# Fitting an antibody to a hydrophobic helix with charged edges

This site asks a binder to cover exposed hydrophobic side chains while accommodating the charges around them. The target is a response regulatory domain-containing protein, and the site centres on a helix bearing isoleucines, a phenylalanine and a leucine, with acidic residues at one end and lysines toward the other.

Target sequence: MSNNPRSVSILLVDDDEINNFISIKLIKKALVSSEIKACLNGKFAIDELLKTQASGAENLPDYILLDINMPLMNGWEFLDEYKRLNIDPAGKSKIFIISSSVFSNDINKAKSYTLVKDFISKPLNIDKIRELFETEKHV

Starting antibody Fv: VH: QVQLVQSGAEVKKPGASVKVSCKAFGYTFTDHIIHWVRQAPGQGLEWVGWISPKKGVTKYAQKFQGRVTMTRDTSISTAYMELSRLRSDDTAVYYCARNMRIEETLLFDVWGQGTMVTVSS VL: DIQMTQSPSSVSASVGDRVTIACRASQDMYLGANWYQQRPGKAPQLLIYADDKLHSGVPSRFSGSGSGTDFTLTINSLQPEDFATYYCQQLQQFPFTFGGGTKLEIK

Predicted structure:
Amino acid sequence: MSNNPRSVSILLVDDDEINNFISIKLIKKALVSSEIKACLNGKFAIDELLKTQASGAENLPDYILLDINMPLMNGWEFLDEYKRLNIDPAGKSKIFIISSSVFSNDINKAKSYTLVKDFISKPLNIDKIRELFETEKHV
Amino acid sequence: QVQLVQSGAEVKKPGASVKVSCKAFGYTFTDHIIHWVRQAPGQGLEWVGWISPKKGVTKYAQKFQGRVTMTRDTSISTAYMELSRLRSDDTAVYYCARNMRIEETLLFDVWGQGTMVTVSS
Amino acid sequence: DIQMTQSPSSVSASVGDRVTIACRASQDMYLGANWYQQRPGKAPQLLIYADDKLHSGVPSRFSGSGSGTDFTLTINSLQPEDFATYYCQQLQQFPFTFGGGTKLEIK
Repeated sequence: MSNNPRSVSILLVDDDEINNFISIKLIKKALVSSEIKACLNGKFAIDELLKTQASGAENLPDYILLDINMPLMNGWEFLDEYKRLNIDPAGKSKIFIISSSVFSNDINKAKSYTLVKDFISKPLNIDKIRELFETEKHV
Repeated sequence: QVQLVQSGAEVKKPGASVKVSCKAFGYTFTDHIIHWVRQAPGQGLEWVGWISPKKGVTKYAQKFQGRVTMTRDTSISTAYMELSRLRSDDTAVYYCARNMRIEETLLFDVWGQGTMVTVSS
Repeated sequence: DIQMTQSPSSVSASVGDRVTIACRASQDMYLGANWYQQRPGKAPQLLIYADDKLHSGVPSRFSGSGSGTDFTLTINSLQPEDFATYYCQQLQQFPFTFGGGTKLEIK
């Protein structure tokens, strides 16, 4: 009978445990309601997304925040596999690359992935988080 | 009891390397990140970096990038910090400290006793 | 980088006195600030975390407060063992930083 506002669902894909902890805390400060999962490499992230897709495409995360340098499956390999498996044909998830890279070839490579909404430099501070989620702010 | 025990004092010449050890007791070593912090004589505390003992993942302050290497040996519950191309301004006490998460906050709850590293010509 | 500026750099006080130490962050602190005590020749020890929470075993004469950019550590009724250097810390943004320290000396 009562309707709860929909939480913003976010998947963090990053092997940096401390960065994940800090990012979760800052996102919780910036958003009224959010559901956040973290995967420590691209392989676990793909496995999680496939399970989620099988339970219903509407359950896919609203946002995927993706680091590049990870073990087992790096961020580039994740993007290639995500596309190959056609996980999100409706385009529900917005994918952002979050990286400490200063090299223009990584930025240019990110632009070649049409699935990627934007490239954001680390550290992911509160201002960047507010900017990233600007359309999700609710009264 | 929970404690971190570090290796003894070192005297080095400029250009050498030093490797400091930090052995953990009284807790599951792989459950907690280890930070390294240094303190030059008469000065404050400076964060050097951290290592995850479980995965061996590291993060270094930019100032030390390229000169510091952090490793661990989980079979003996020991973390290591190696600093290369030593300069006289690397003279400091080097501490290891255990990361703790309490009430969604990060803190350093247990510190090693410190290892004095003296770099002199 | 988040800079942590402590004041005063030193203070002289007597046993029984009340002392307040300030720490200012260069940016808003949403995750709070921590406080450490370092006695001469010893490693730092955690006193206060998340602005105002006492670490296990810390005497109740220690208290912390603050929010945003301004944080304080207060020591009520100083004891001989409280003469040490005190550091604030942030763990919100890489690189992690400490304040410059406040040395508390016996008058």

All structures and binding outcomes here are computed, not measured. Numbering is sequential along each chain and follows no antibody scheme. Binder residues are marked VH or VL, and each trial is made on, and compared with, the best design so far.

## The VH loops at the start of the helix

Trial 1, K to T at VH position 55, is predicted to improve binding. Both side chains only graze target E17 and L40 from CDR-H2, but nearby VH V57 now rests against target D15. Removing a long, flexible cation may let the loop settle differently, although the edited position gains no contact of its own. The edit is carried forward.

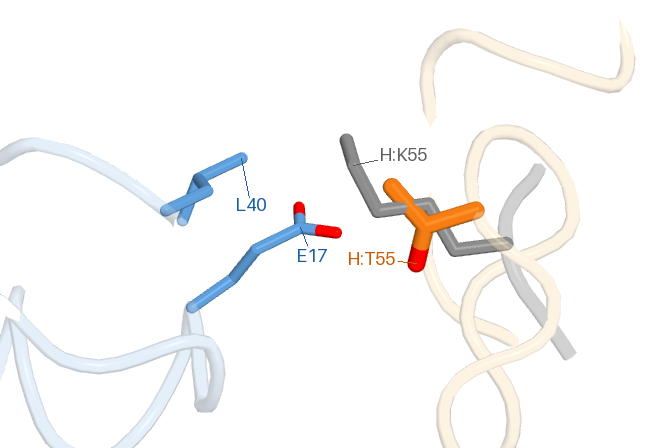
K to T at VH 55 near target E17 and L40, with the old side chain gray, the new one orange and target residues blue. These views use one predicted model apiece and draw its polar contacts as dashes; a bond that most other predictions lack is treated as absent in the text.

Trial 2 is I to L at VH position 33: a predicted impairment. Leucine in CDR-H1 still lies against target E17 and I18, yet VH L106 loses target I22 and VL L31 loses target L26. The two residues differ only in branching, so the likely explanation is a shape change that shifts how the Fv sits. Isoleucine stays.

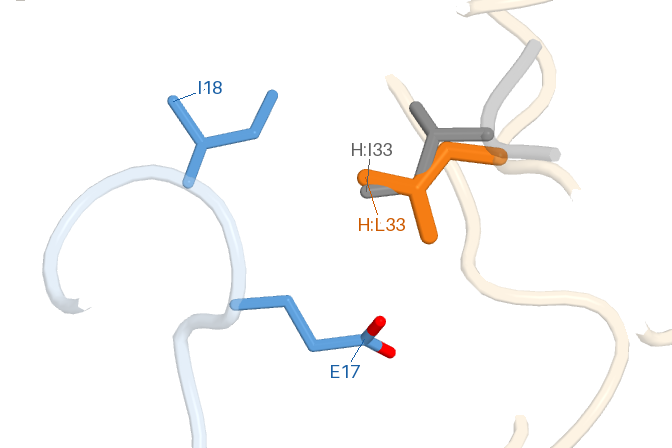
I to L at VH 33, with target E17 and I18.

In trial 3, the predicted effect on affinity of L to R at VH position 106 is severely detrimental. This CDR-H3 leucine covers target I18, F21 and I22, the hydrophobic middle of the site. With arginine, the complex cannot be modelled reliably, so there are no new contacts to interpret. Its length, its positive charge or both may be hard to accommodate here. The edit is dropped.

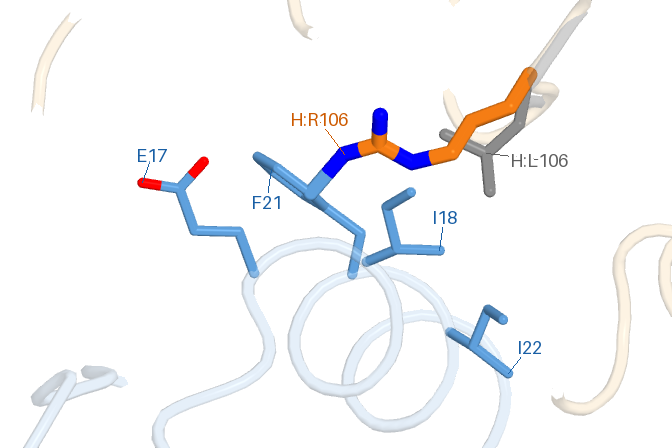
L to R at VH 106, with target E17, I18, F21 and I22.

Trial 4 changes W to V at VH position 50, and the computed call is worse. The CDR-H2 tryptophan spans target D16 and I18, whereas valine makes no lasting contact. VL F94 picks up target I18, but this apparently cannot replace the broad surface of the indole. Tryptophan is kept.

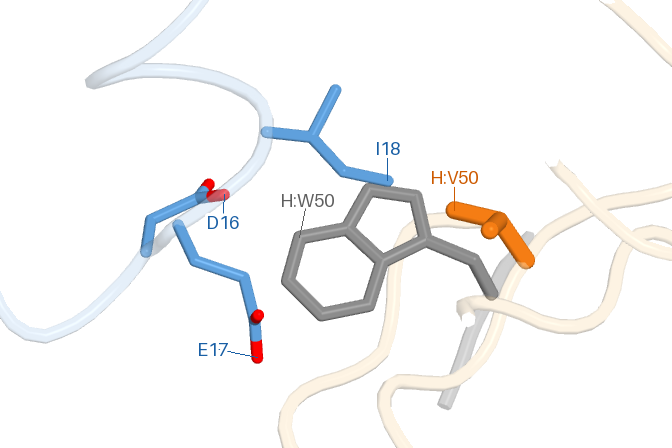
W to V at VH 50, with target D16, E17 and I18.

## CDR-L3 and neighbouring CDR-H3

With F to Y at VL position 94, in trial 5, the complex is predicted to form much more readily. Phenylalanine has no stable contact in the best design so far, while tyrosine lies against target D16 and hydrogen-bonds to it. The only added group is a hydroxyl, a good donor for a carboxylate, so that bond plausibly accounts for the gain. VL Y94 is carried forward alongside VH T55.

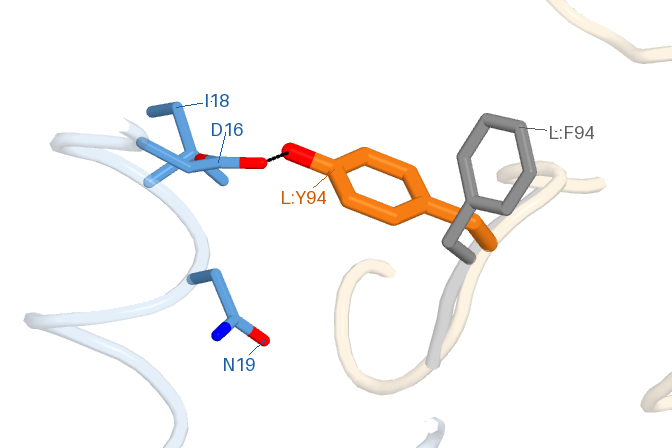
F to Y at VL 94, with target D16, I18 and N19.

Given F to R at VL position 96, in trial 6, affinity is expected to fall sharply. The phenyl ring sits against target I18 and I22, which arginine hardly engages. VL L31 also loses target L26, and new contacts from VH K59 to target D16 and VL Y30 to target K29 do not compensate. A guanidinium group is presumably a poor match for two isoleucines. Phenylalanine stays.

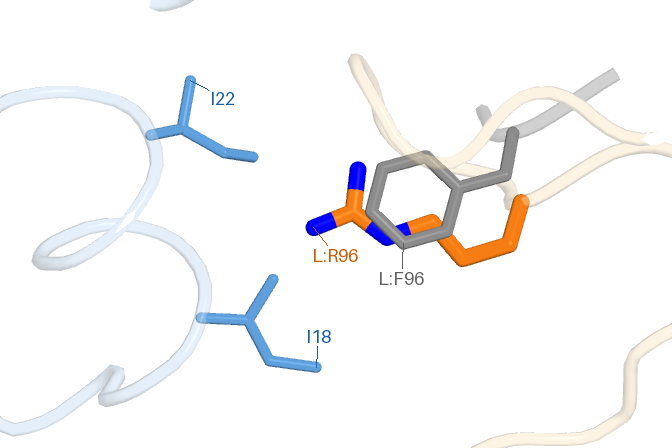
F to R at VL 96, with target I18 and I22.

Trial 7, L to M at VL position 91, is predicted to make no difference to binding. Either residue merely brushes target I22, so exchanging similar hydrophobic side chains seems to change little. A salt bridge between VH R101 and target E17, present in the best design so far, disappears without evident cost. Leucine is retained.

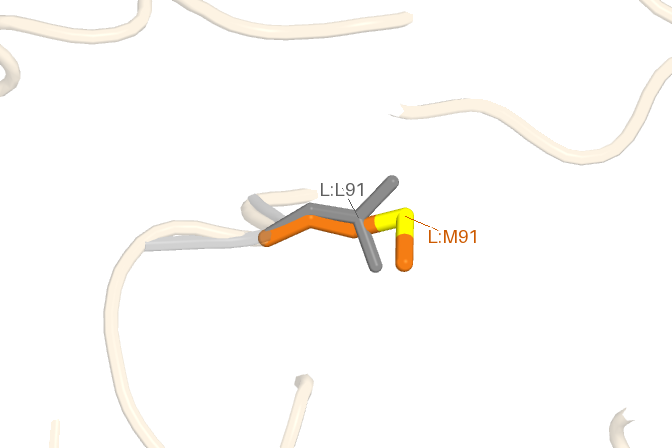
L to M at VL 91, with no target residue near enough to draw.

Trial 8 is M to E at VH position 100: a predicted wash. Although this position belongs to CDR-H3, neither side chain holds a contact with the target, which may be why a new charge is tolerated. Methionine stays.

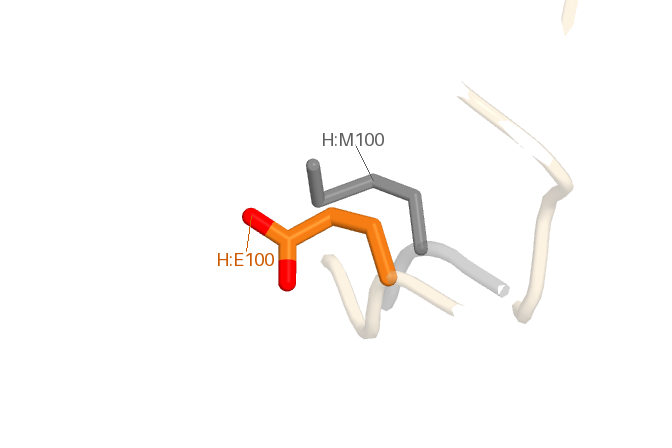
M to E at VH 100, with no target residue within drawing range.

## VH at the charged edges

In trial 9, the expected effect on affinity of V to D at VH position 57 is detrimental. Valine rests against target D15, and aspartate puts a second negative charge beside that carboxylate. Repulsion is the natural inference, and VL Y30 also loses target L26 across the interface. Valine is kept.

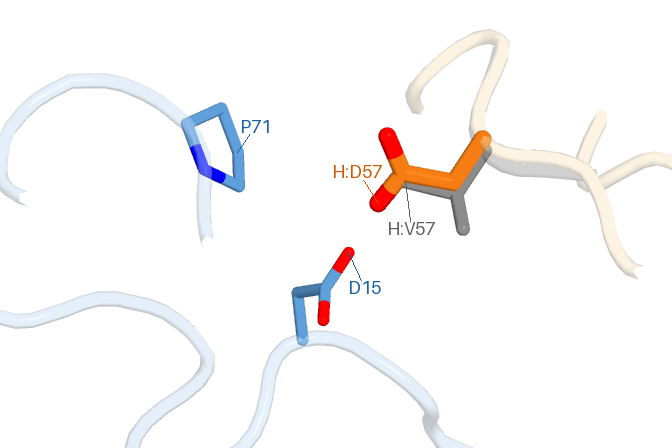
V to D at VH 57, with target D15 and P71.

Trial 10 changes E to D at VH position 104, and the computed call is no difference. In the best design so far, this CDR-H3 glutamate only skims target F21 and K25. Aspartate sits against that lysine and forms a salt bridge, while VH R101 loses its bridge to target E17. The changes may cancel, or both bridges may be worth little in competition with water. The edit is not adopted.

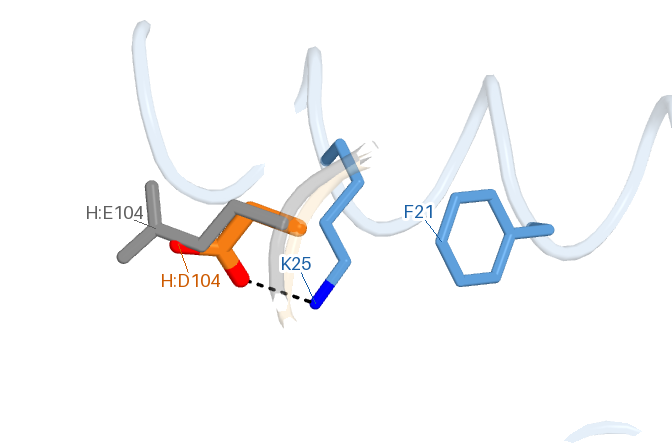
E to D at VH 104, with target F21 and K25.

With E to G at VH position 104, in trial 11, the complex is predicted to form about as readily. Contact with target F21 and K25 remains marginal, and VL Y30 gains target K29. Since removing the side chain has as little effect as shortening it, this acid appears dispensable. Glutamate remains in place.

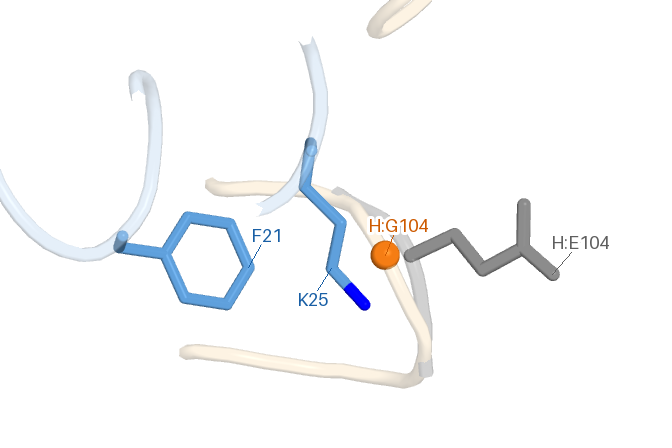
E to G at VH 104, with target F21 and K25.

## Around target D16 and E17

Given Y to H at VL position 94, in trial 12, affinity is expected to drop steeply. Tyrosine's hydrogen bond and close contact with target D16 give way to a faint touch on target D16 and I18. Histidine can donate hydrogen bonds too, but it is shorter and likely cannot reach. Together with the phenylalanine result, this suggests that the position needs both length and a donor. Tyrosine stays.

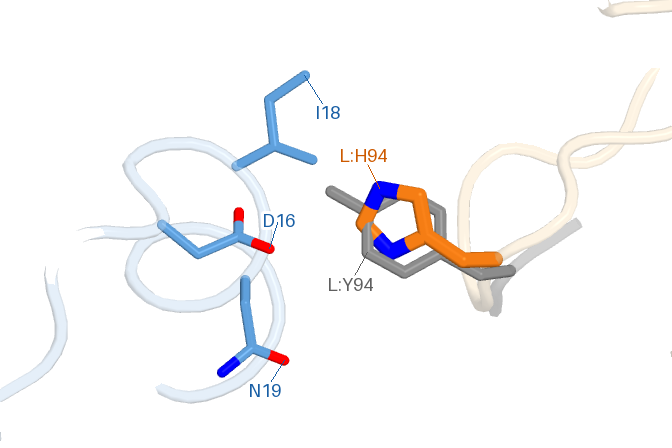
Y to H at VL 94, with target D16, I18 and N19.

Trial 13, T to H at VH position 55, is predicted to leave binding about the same. Threonine just grazes target E17, while histidine leans on target L40, and the bridge from VH R101 to target E17 is lost. Both are shorter than the original lysine and largely uncharged, which may matter more than either contact. Threonine is retained.

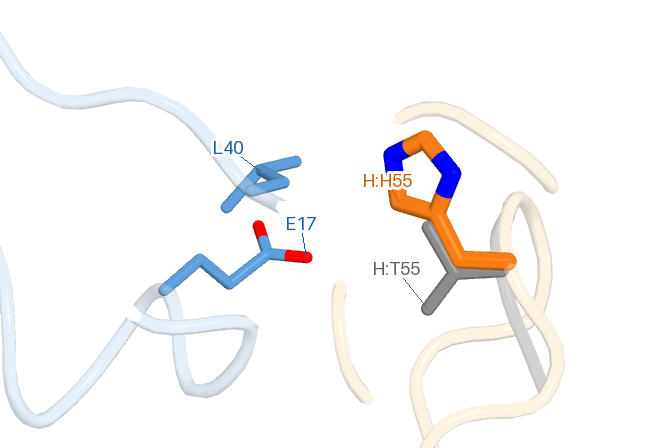
T to H at VH 55, with target E17 and L40.

## The helix face and CDR-L2

Trial 14 is L to D at VH position 106: a predicted wash. Aspartate keeps target F21 but gives up target I18 and I22, and VH R101 again loses its bridge to target E17. The contacts do not explain why this costs so little. It does suggest that arginine's problem here is its size or positive charge, more than the loss of leucine. Leucine stays.

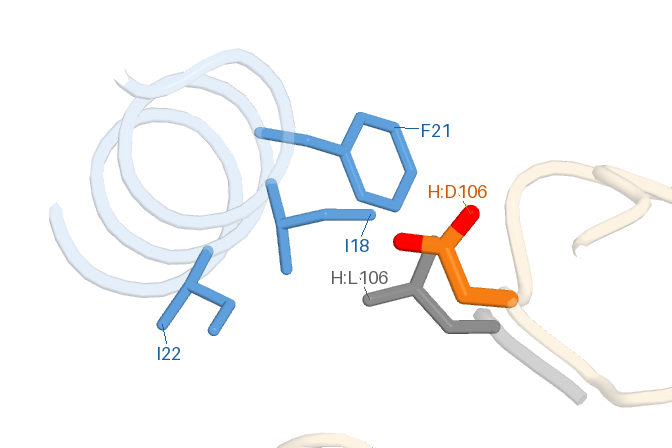
L to D at VH 106, with target I18, F21 and I22.

In trial 15, no effect on affinity is expected from D to T at VL position 51. Neither residue keeps a contact with the target from this spot in CDR-L2, so the charge seems to play little part. The edit is left out.

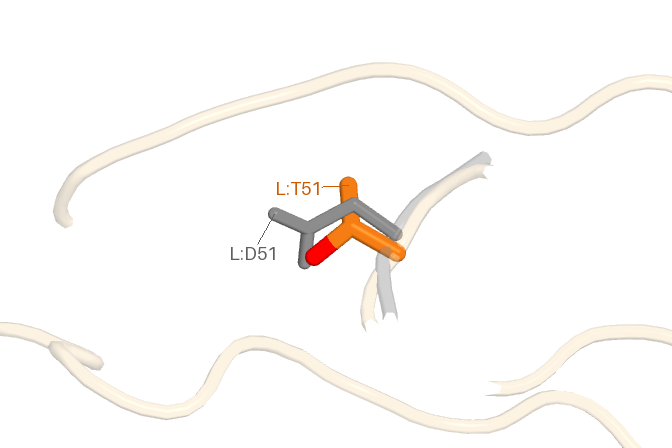
D to T at VL 51, with no target residue close enough to show.

## The interface as a whole

The best design overall carries K to T at VH position 55 and F to Y at VL position 94. It is predicted to bind far better than the starting design, and its interface is modelled with confidence.

Final sequence: VH: QVQLVQSGAEVKKPGASVKVSCKAFGYTFTDHIIHWVRQAPGQGLEWVGWISPKTGVTKYAQKFQGRVTMTRDTSISTAYMELSRLRSDDTAVYYCARNMRIEETLLFDVWGQGTMVTVSS VL: DIQMTQSPSSVSASVGDRVTIACRASQDMYLGANWYQQRPGKAPQLLIYADDKLHSGVPSRFSGSGSGTDFTLTINSLQPEDFATYYCQQLQQYPFTFGGGTKLEIK

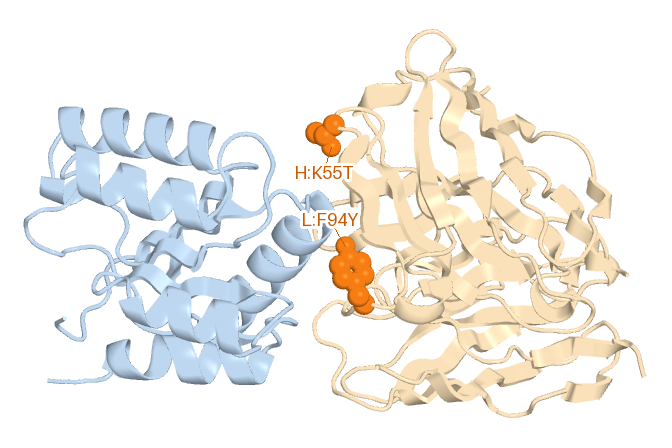
The final complex, with the target pale blue, the binder pale orange and side chains that differ from the start as orange spheres.

Over the hydrophobic centre, the predictions favor large aromatics and a close fit: VH W50 and VH I33 on target I18, and VL F96 on target I18 and I22. VH L106 covers the same patch, though aspartate is tolerated there. VL Y30 and VL L31 extend the cover to target L26, and VH S52 hydrogen-bonds to target E17, but no trial tests those positions.

At the acidic edge, the predictions favor a long, neutral donor, VL Y94, reaching target D16. They also favor uncharged valine at VH 57 beside target D15, and threonine or histidine over lysine at VH 55. VH 100, VH 104, VL 51 and VL 91 accept the substitutions tried, and the salt bridges to target E17 and K25 come and go with little predicted consequence.

The edits to avoid, by these predictions, are above all arginine at VH 106 or VL 96 and loss of the tyrosine at VL 94. Smaller penalties follow from shrinking VH W50 to valine, changing the branching at VH 33, or placing an acid beside target D15.